A tryptophan on one of the target's helices is the landmark of this site, with the binder's strands and second helix gathered around its broad ring. The target is a putative oxidoreductase from Actinomycetes, and the binder is an 87-residue miniprotein. All structures and binding effects here are inferred by computation rather than observed.

Target sequence: MDDTPVHAKGDLPSPFDLFSLEGKVALVTGGSRGMGREMSVAFARAGADVVVASRNLEKCEEVAAEIRSTTGRDALAYSCHMGRWDEIEGLVEATYAKFGKVDVLVNNAGMSPVYDKVTDVTEKMYDSVLNLNLKGPFRLTQMVGTRMKERGSGSVINVSSTGSLRPMGSIIPYAAAKNGLNAMTEGYAELLGPEVRVNTLMPGQYLTDIAAAWDMEHTNRMASRLHLERIGNPAEIVGAALFLASDASSYTSGTIVRSDGGIP

Starting binder: GWEVLNLEDYLVLQRPDEVIVKVKGEDYFEEIFKVQKKRIEREVERLQAEGVSISAELEVYEKSLDVKLKYDAKFKKEVLSRMARVL

Predicted complex (target, then binder):
């Protein structure tokens, strides 16, 4: 697909073509587990070749192998510390050596440490949180987004958190980093436009394996306060991700898509 | 015998009166695990103050936090539920 508007009067593509990633290359950070894995597999099912990047090369290769065997698309597993500025160049070089482009970038690598007392937060913990959730996405978008613009098209998806909107006192560095990421969405949308769209995907609470094993009564009780009255499963992020990755969102840039079960 | 749960972010070995959890992480997680260890220790203290017979051994490693909990089996459900919230 090129950068021609798909919604010219009398020329609306089919629903399948609108959401298709056929012929595209997607780079997904934190792509070896959770929502990242689900997005990586979903993009491949939509026709993309996928780079799966995380610290855990073995897990990245498991996802890459699944993509190849179940979809027939190509995949690259790459080990990268997304909180280390110097390592991000290697990821970009390997991606471009393998596929020659990136059409979809998902900044999904991140972590949300929780503390009881703010005085437990050390400078090292603070820096680690900001490096992974904010600085890394800035650097990767700097390198990939500018190449997308030079090539004439692209979509960048910044995975944020509803914790950025109403931050709890137990996650202040994380919430600050995710608000910075939300700001970068608007800044990069201006800088990289008109060729490249940049949007935030903002998940709420999704079910964890340990809660599923040990704490479903409490989890269900907390979930009853959501408008949908349940916790989401990680696979449920893929519809919003496909929307933002594809031509289905051709007039959507600089905005936030919330996928949070209806937080009151 | 031990029941084994190999979860995405955890390896769990459990009995009626004991659980061993390895919280899986990366090498930059050590500082975070130190904070998580304190959080778990405080939760154990709260359970003890509520009359729960429980003890904990926690060890921070470069890429994991290892948690061993021993408790009277009659408290198993309460202990596991409370620990899920801090793990």
């Amino acid at each position: 697909m090129d950068d021609t508007p798909v919604h010219a009067k009398g020329d609306l593509p089919s629903p399948f073509d609108l959401f298709s990633l056929e012929g595209k290359v997607a780079l997904v950070t934190g792509g070896s587990r959770g929502m990242g894995r689900e997005m990586s597999v979903a993009f491949a099912r939509a026709g993309a070749d996928v780079v799966v990047a995380s610290r855990n090369l073995e897990k990245c290769e498991e996802v890459a192998a699944e993509i190849r065997s179940t979809t027939g698309r190509d995949a690259l597993a790459y080990s990268c510390h997304m909180g280390r500025w110097d390592e991000i160049e290697g990821l970009v070089e390997a991606t471009y050596a393998k596929f020659g482009k990136v059409d979809v970038l998902v900044n999904n690598a991140g972590m949300s440490p929780v503390y009881d007392k703010v005085t437990d937060v050390t400078e090292k913990m603070y820096d680690s949180v900001l490096n992974l959730n904010l600085k890394g996405p800035f650097r990767l978008t700097q390198m990939v987004g500018t190449r997308m613009k030079e090539r004439g098209s692209g979509s960048v998806i910044n995975v944020s958190s509803t914790g950025s909107l109403r931050p709890m006192g137990s996650i202040i560095p994380y919430a600050a980093a995710k608000n910075g990421l939300n700001a970068m969405t608007e800044g990069y949308a201006e800088l990289l436009g008109p060729e490249v769209r940049v949007n935030t995907l903002m998940p709420g609470q999704y079910l964890t394996d340990i809660a599923a094993a040990w704490d479903m009564e409490h989890t269900n009780r907390m979930a009853s306060r959501l408008h949908l009255e349940r916790i989401g499963n990680p696979a449920e992020i893929v519809g919003a991700a496909l929307f933002l990755a594809s031509d289905a969102s051709s007039y959507t840039s600089g905005t936030i898509v919330r996928s949070d079960g209806g937080i009151p | 015998g031990w029941e084994v749960l190999n979860l995405e972010d955890y390896l769990v070995l459990q009995r009626p009166d004991e659980v061993i959890v390895k919280v899986k992480g990366e090498d930059y997680f050590e500082e975070i695990f130190k904070v998580q260890k304190k959080r778990i220790e405080r939760e154990v203290e709260r359970l003890q103050a509520e009359g729960v017979s429980i003890s904990a051994e926690l060890e921070v490693y470069e890429k994991s936090l290892d948690v061993k909990l021993k408790y009277d089996a009659k408290f198993k459900k309460e202990v596991l539920s409370r620990m899920a919230r801090v793990l």

Each round mutates the parent, meaning the best binder so far, and is judged against it.

## Round 1: Glu8 and Ser81

Problem: What happens to binding when the binder carries lysine in place of Glu8 and leucine in place of Ser81?

Solution: Binding is predicted to deteriorate, so the parent stays. Lys8 keeps a backbone hydrogen bond to target Asp209, but loses the bond to target Gly34 and brings positive charge beside target Arg33. On the second helix, Leu81 touches target Asp215 without serine's hydrogen bond. Either mismatch could be responsible.

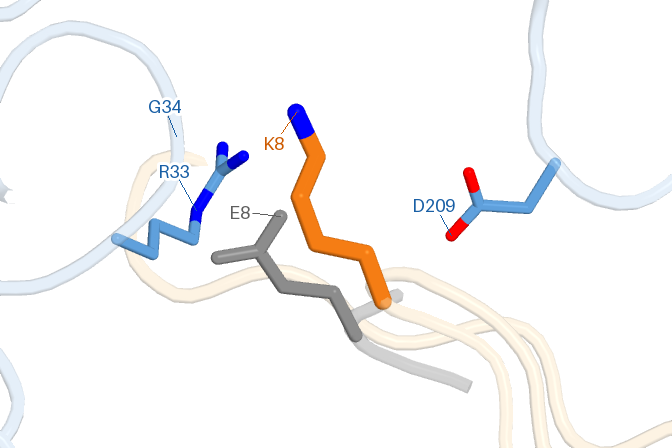
Lysine (orange) in place of Glu8 (gray), with target Arg33, Gly34 and Asp209 in blue. Throughout, dashed lines are the polar contacts of just the one model drawn; the discussion ignores those that don't recur across predictions.

## Round 2: Val12

Problem: True or false: isoleucine in place of Val12 strengthens binding.

Solution: True, predicted binding improves, and this becomes the parent. Both side chains reach from the second strand to target Trp214. Isoleucine's extra carbon may fit the ring more snugly while keeping the branched shape that suits a strand.

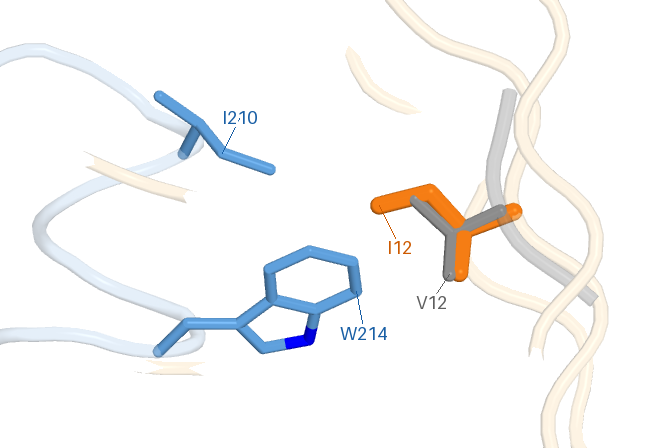
Isoleucine in place of Val12, with target Ile210 and Trp214.

## Round 3: Asp9 and Tyr10

Problem: What is the expected effect of leucine in place of Asp9 and histidine in place of Tyr10?

Solution: They are expected to diminish binding greatly, and neither is kept. Position 9 trades its salt bridge with target Arg33 for contact with target Ile210, which position 10 no longer holds. The binder shifts, and its Leu7 leaves target Asp209 and Ile210. This loop and the adjoining strand seem to help seat the binder.

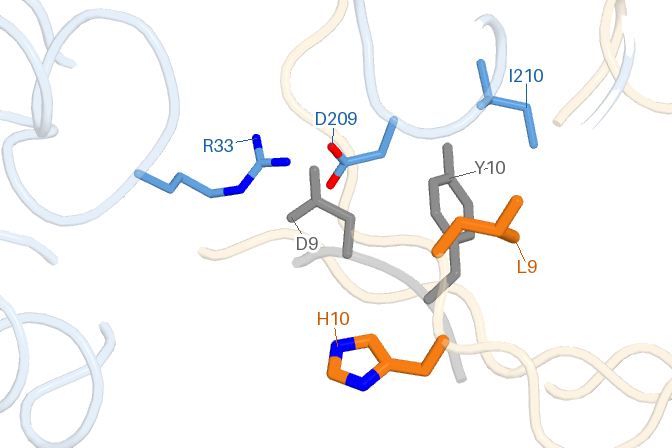
Leucine in place of Asp9 and histidine in place of Tyr10, with target Arg33, Asp209 and Ile210.

## Round 4: Glu31

Problem: What happens with aspartate in place of Glu31?

Solution: Modelled binding stays about level, and the parent is retained. On the first helix, the shorter acid still hydrogen-bonds to target Thr122 and rests against target Lys124, so glutamate's extra reach appears unnecessary.

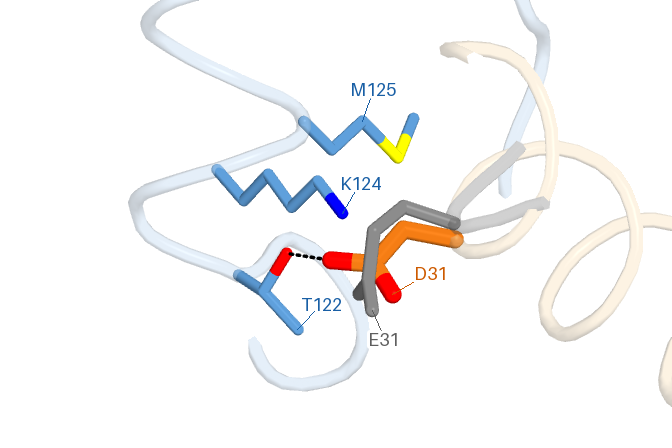
Aspartate in place of Glu31, with target Thr122, Lys124 and Met125.

## Round 5: Leu5

Problem: True or false: arginine in place of Leu5 strengthens binding.

Solution: False; predicted binding gets weaker, so leucine stays. Leu5, on the first strand, only grazes target Ala213 and Trp214. Arginine adds a hydrogen bond to the Ala213 backbone, but binder Leu7 loses target Ile210. The lost packing may outweigh the new bond.

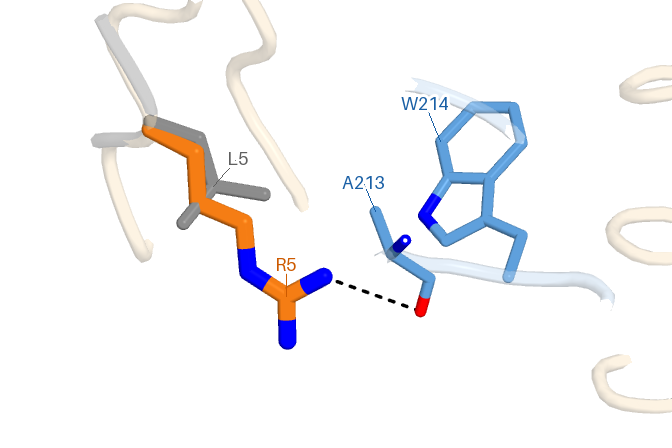
Arginine in place of Leu5, with target Ala213 and Trp214.

## Round 6: Gln14 and Glu31

Problem: In brief, what should we expect from aspartate in place of Gln14 and valine in place of Glu31?

Solution: Much weaker binding is expected, and the pair is dropped. Asp14, on the second strand, loses glutamine's hydrogen bond to target Trp214, perhaps for lack of reach. Val31 touches target Lys124 and Met125, but its side chain cannot hydrogen-bond to Thr122. Binder Leu7 also leaves target Ile210. Either mutation, or both, could be at fault.

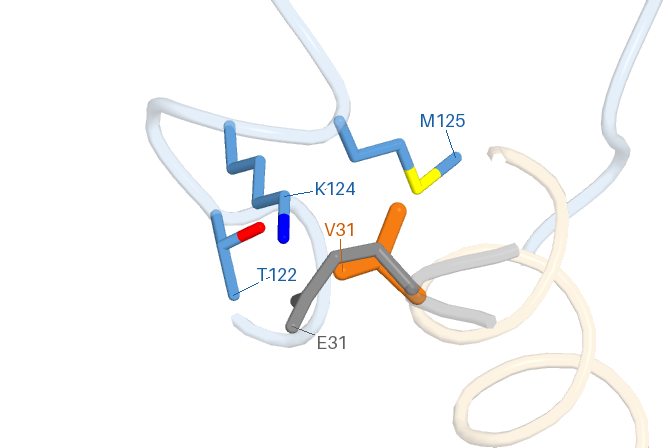
Valine in place of Glu31, with target Thr122, Lys124 and Met125.

## Round 7: Lys77 and Ala84

Problem: How does binding respond to leucine in place of Lys77 and isoleucine in place of Ala84?

Solution: It is predicted to deteriorate, so the parent stands. On the second helix, Leu77 gives up a salt bridge with target Glu217. Ile84 keeps alanine's contacts with target Trp214 and Asp215 and adds Ala211, while binder Arg85 loses target Asp215 and His218. The missing lysine charge or crowding by isoleucine could explain the decline.

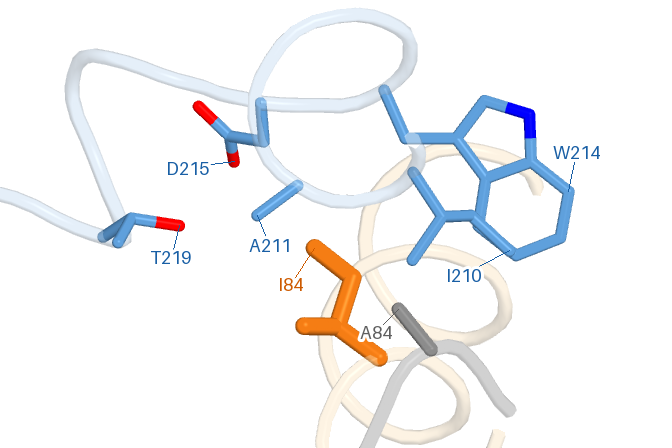
Isoleucine in place of Ala84, with target Ala211, Trp214 and Asp215.

## Round 8: Glu31 and Val35

Problem: True or false: tyrosine in place of Glu31, with leucine in place of Val35, strengthens binding.

Solution: False; computed binding weakens, and both are discarded. Tyr31 exchanges the hydrogen bond to target Thr122 for one to the Lys124 backbone, and lies against target Met125 and Ser128. A helical turn away, Leu35 keeps target Tyr115 but loses Asp120 and Met125. Together, the larger side chains may seat the first helix less well.

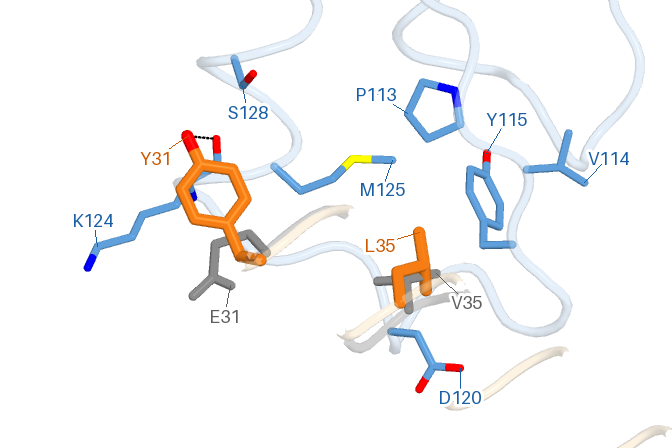
Tyrosine in place of Glu31 and leucine in place of Val35, with target Tyr115, Asp120, Lys124, Met125 and Ser128.

## Round 9: Asp27 and Glu31

Problem: What is the expected effect of asparagine in place of Asp27 and aspartate in place of Glu31?

Solution: They are expected to enhance binding, and both enter the parent. In the outgoing parent, loop residue Asp27 only brushes target Arg55, whereas Asn27 settles against target Met111 and Leu132. Asp31 keeps the bond to target Thr122. Binder Glu8 gains a salt bridge with target Arg33, and binder Glu26 a hydrogen bond to the backbone of target Arg55. Since Asp31 alone makes little difference in round 4, asparagine is the likelier cause, perhaps because a neutral amide suits nonpolar neighbours better than a charge does.

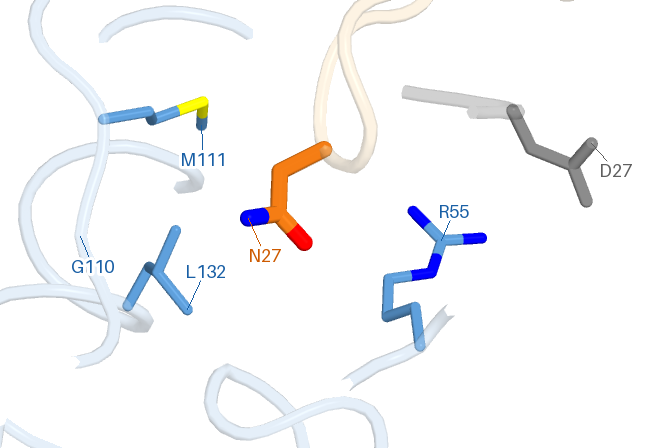
Asparagine in place of Asp27, with the old binder laid onto the new pose and target Arg55, Met111 and Leu132 shown.

## Round 10: Arg42 and Arg85

Problem: What happens when the binder carries tryptophan in place of Arg42 and serine in place of Arg85?

Solution: Predicted binding stays roughly level, and the arginines remain. Trp42, on the first helix, touches target Asp116 but forfeits salt bridges with Asp116 and Asp120. Ser85, on the second, loses contact with target His218 and the bridge to Asp215. Each arginine also sits near a positive target residue, Lys117 and Arg221 respectively, so relieved repulsion may offset lost attraction.

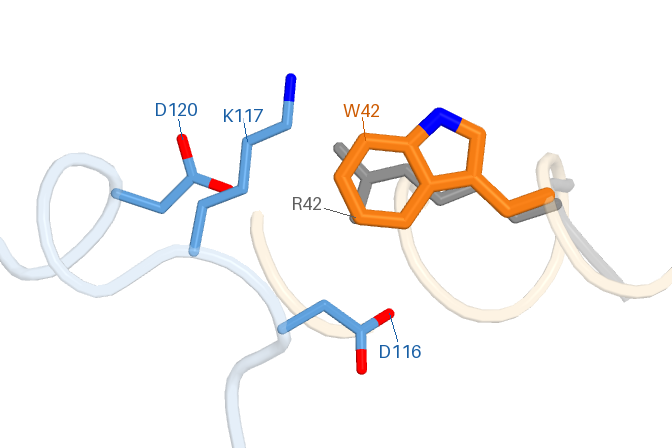
Tryptophan in place of Arg42, with target Asp116, Lys117 and Asp120.

## Round 11: Leu7 and Arg85

Problem: True or false: arginine in place of Leu7, with threonine in place of Arg85, strengthens binding.

Solution: False; modelled binding gets weaker, and the parent is unchanged. Arg7 still touches target Asp209 but loses Ile210, a natural partner for leucine. Thr85 makes no lasting target contact. Because a similar loss at position 85 is tolerated in round 10, suspicion falls on Arg7, though it is not tested alone.

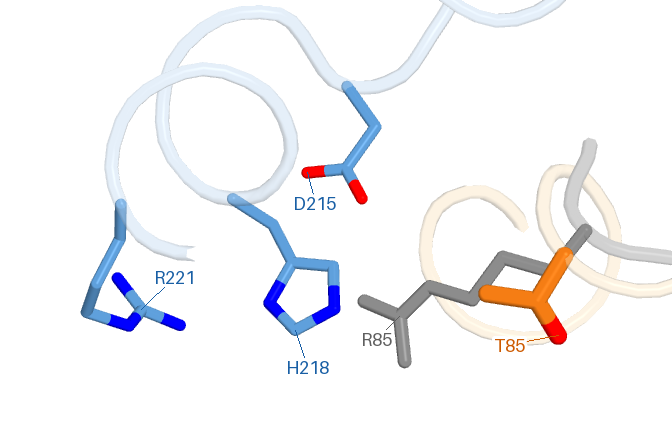
Threonine in place of Arg85, with target Asp215, His218 and Arg221.

## Round 12: Gly25 and Lys68

Problem: Briefly, what should we expect from proline in place of Gly25 and threonine in place of Lys68?

Solution: Stronger binding is expected, and both are carried forward. Neither position, one in a loop and one on the fifth strand, steadily touches the target before or after. Elsewhere, binder Tyr28 gains target Pro113, while binder Glu26 loses hydrogen bonds and binder Asn27 leaves target Met111. The contacts do not explain the gain. Proline might stiffen the loop, but its effect cannot be separated from threonine's.

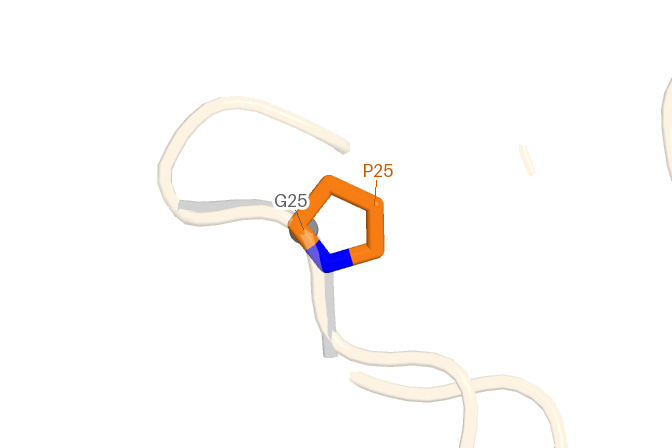
Proline in place of Gly25, with no target residue close enough to be drawn.

## Round 13: Ile32 and Leu80

Problem: How does binding respond to arginine in place of Ile32 and phenylalanine in place of Leu80?

Solution: It is predicted to deteriorate, so neither is adopted. Ile32, on the first helix, nestles against target Met111, Pro113 and Met125, of which arginine keeps only Met111. Phe80, on the second helix, meets target Trp214 as leucine does. A charge on a nonpolar patch is a plausible cause, although the bulkier phenylalanine may contribute.

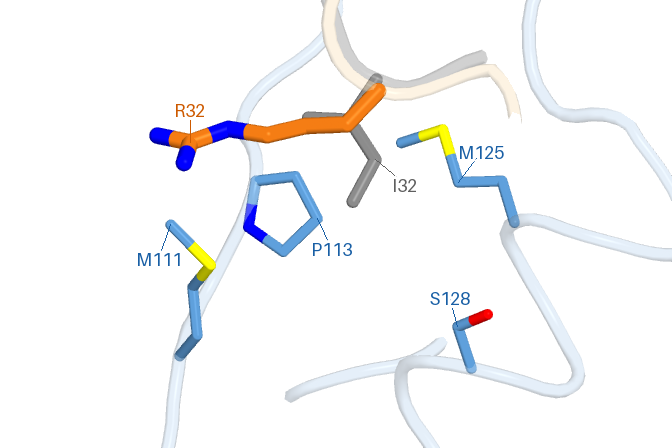
Arginine in place of Ile32, with target Met111, Pro113 and Met125.

## Round 14: Val21 and Arg42

Problem: True or false: methionine in place of Val21, with glutamine in place of Arg42, strengthens binding.

Solution: False; predicted binding is essentially unchanged, and the parent stays. On the third strand, Met21 reaches target Trp214, which valine only skims, but binder Leu87 loses that ring. Gln42 gives up the salt bridges with target Asp116 and Asp120, along with the like charge beside Lys117. The gains and losses may cancel.

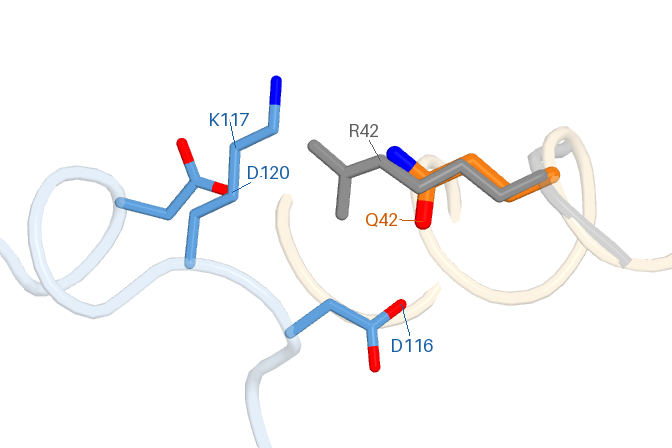
Glutamine in place of Arg42, with target Asp116, Lys117 and Asp120.

## What the target wants

The best design comes from round 12 and is predicted to bind far better than the start. It carries isoleucine in place of Val12, proline in place of Gly25, asparagine in place of Asp27, aspartate in place of Glu31 and threonine in place of Lys68.

Final binder: GWEVLNLEDYLILQRPDEVIVKVKPENYFEDIFKVQKKRIEREVERLQAEGVSISAELEVYEKSLDVTLKYDAKFKKEVLSRMARVL

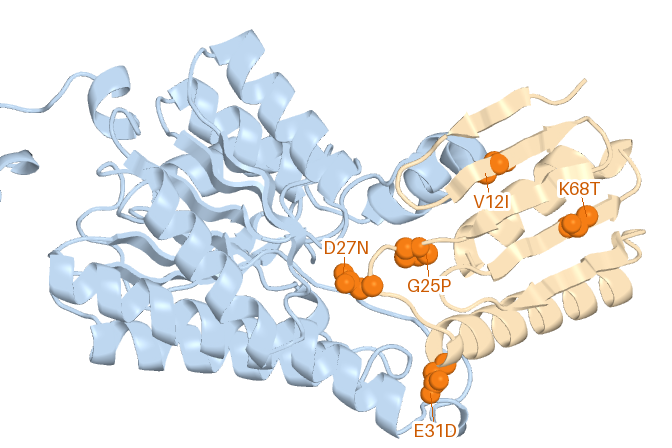
The final complex, with the target pale blue, the binder pale orange and side chains that differ from the start as orange spheres.

The predictions favor a nonpolar cradle for target Trp214, built from binder Ile12, Val19, Leu80, Ala84 and Leu87, with a hydrogen bond from Gln14. Nearby, binder Lys77 and Ser81 supply polar partners for target Glu217 and Asp215. They also favor covering target Ile210 with binder Leu7 and Tyr10, since every variant that loses this contact at position 7 fares worse. Acids at binder positions 8 and 9 complement target Arg33.

Across the site, the favored design lays binder Tyr28 and Ile32 on the nonpolar patch around target Met111 and Pro113, and binder Val35 on target Tyr115. It has a neutral amide at position 27 and an acid of either length at 31. Binder Lys38 and Arg39 pair with target Asp120 and Asp116, though neither is tested. The binder's Pro25 and Thr68 are favored as a pair, while its Arg42 and Arg85 appear replaceable despite their salt bridges.

With the caution that most mutations come in pairs, the predictions argue against positive charge at binder positions 5, 7, 8 and 32, extra bulk at 31, 35 and 84, and giving up the polar contacts of positions 9, 14, 31, 77 and 81.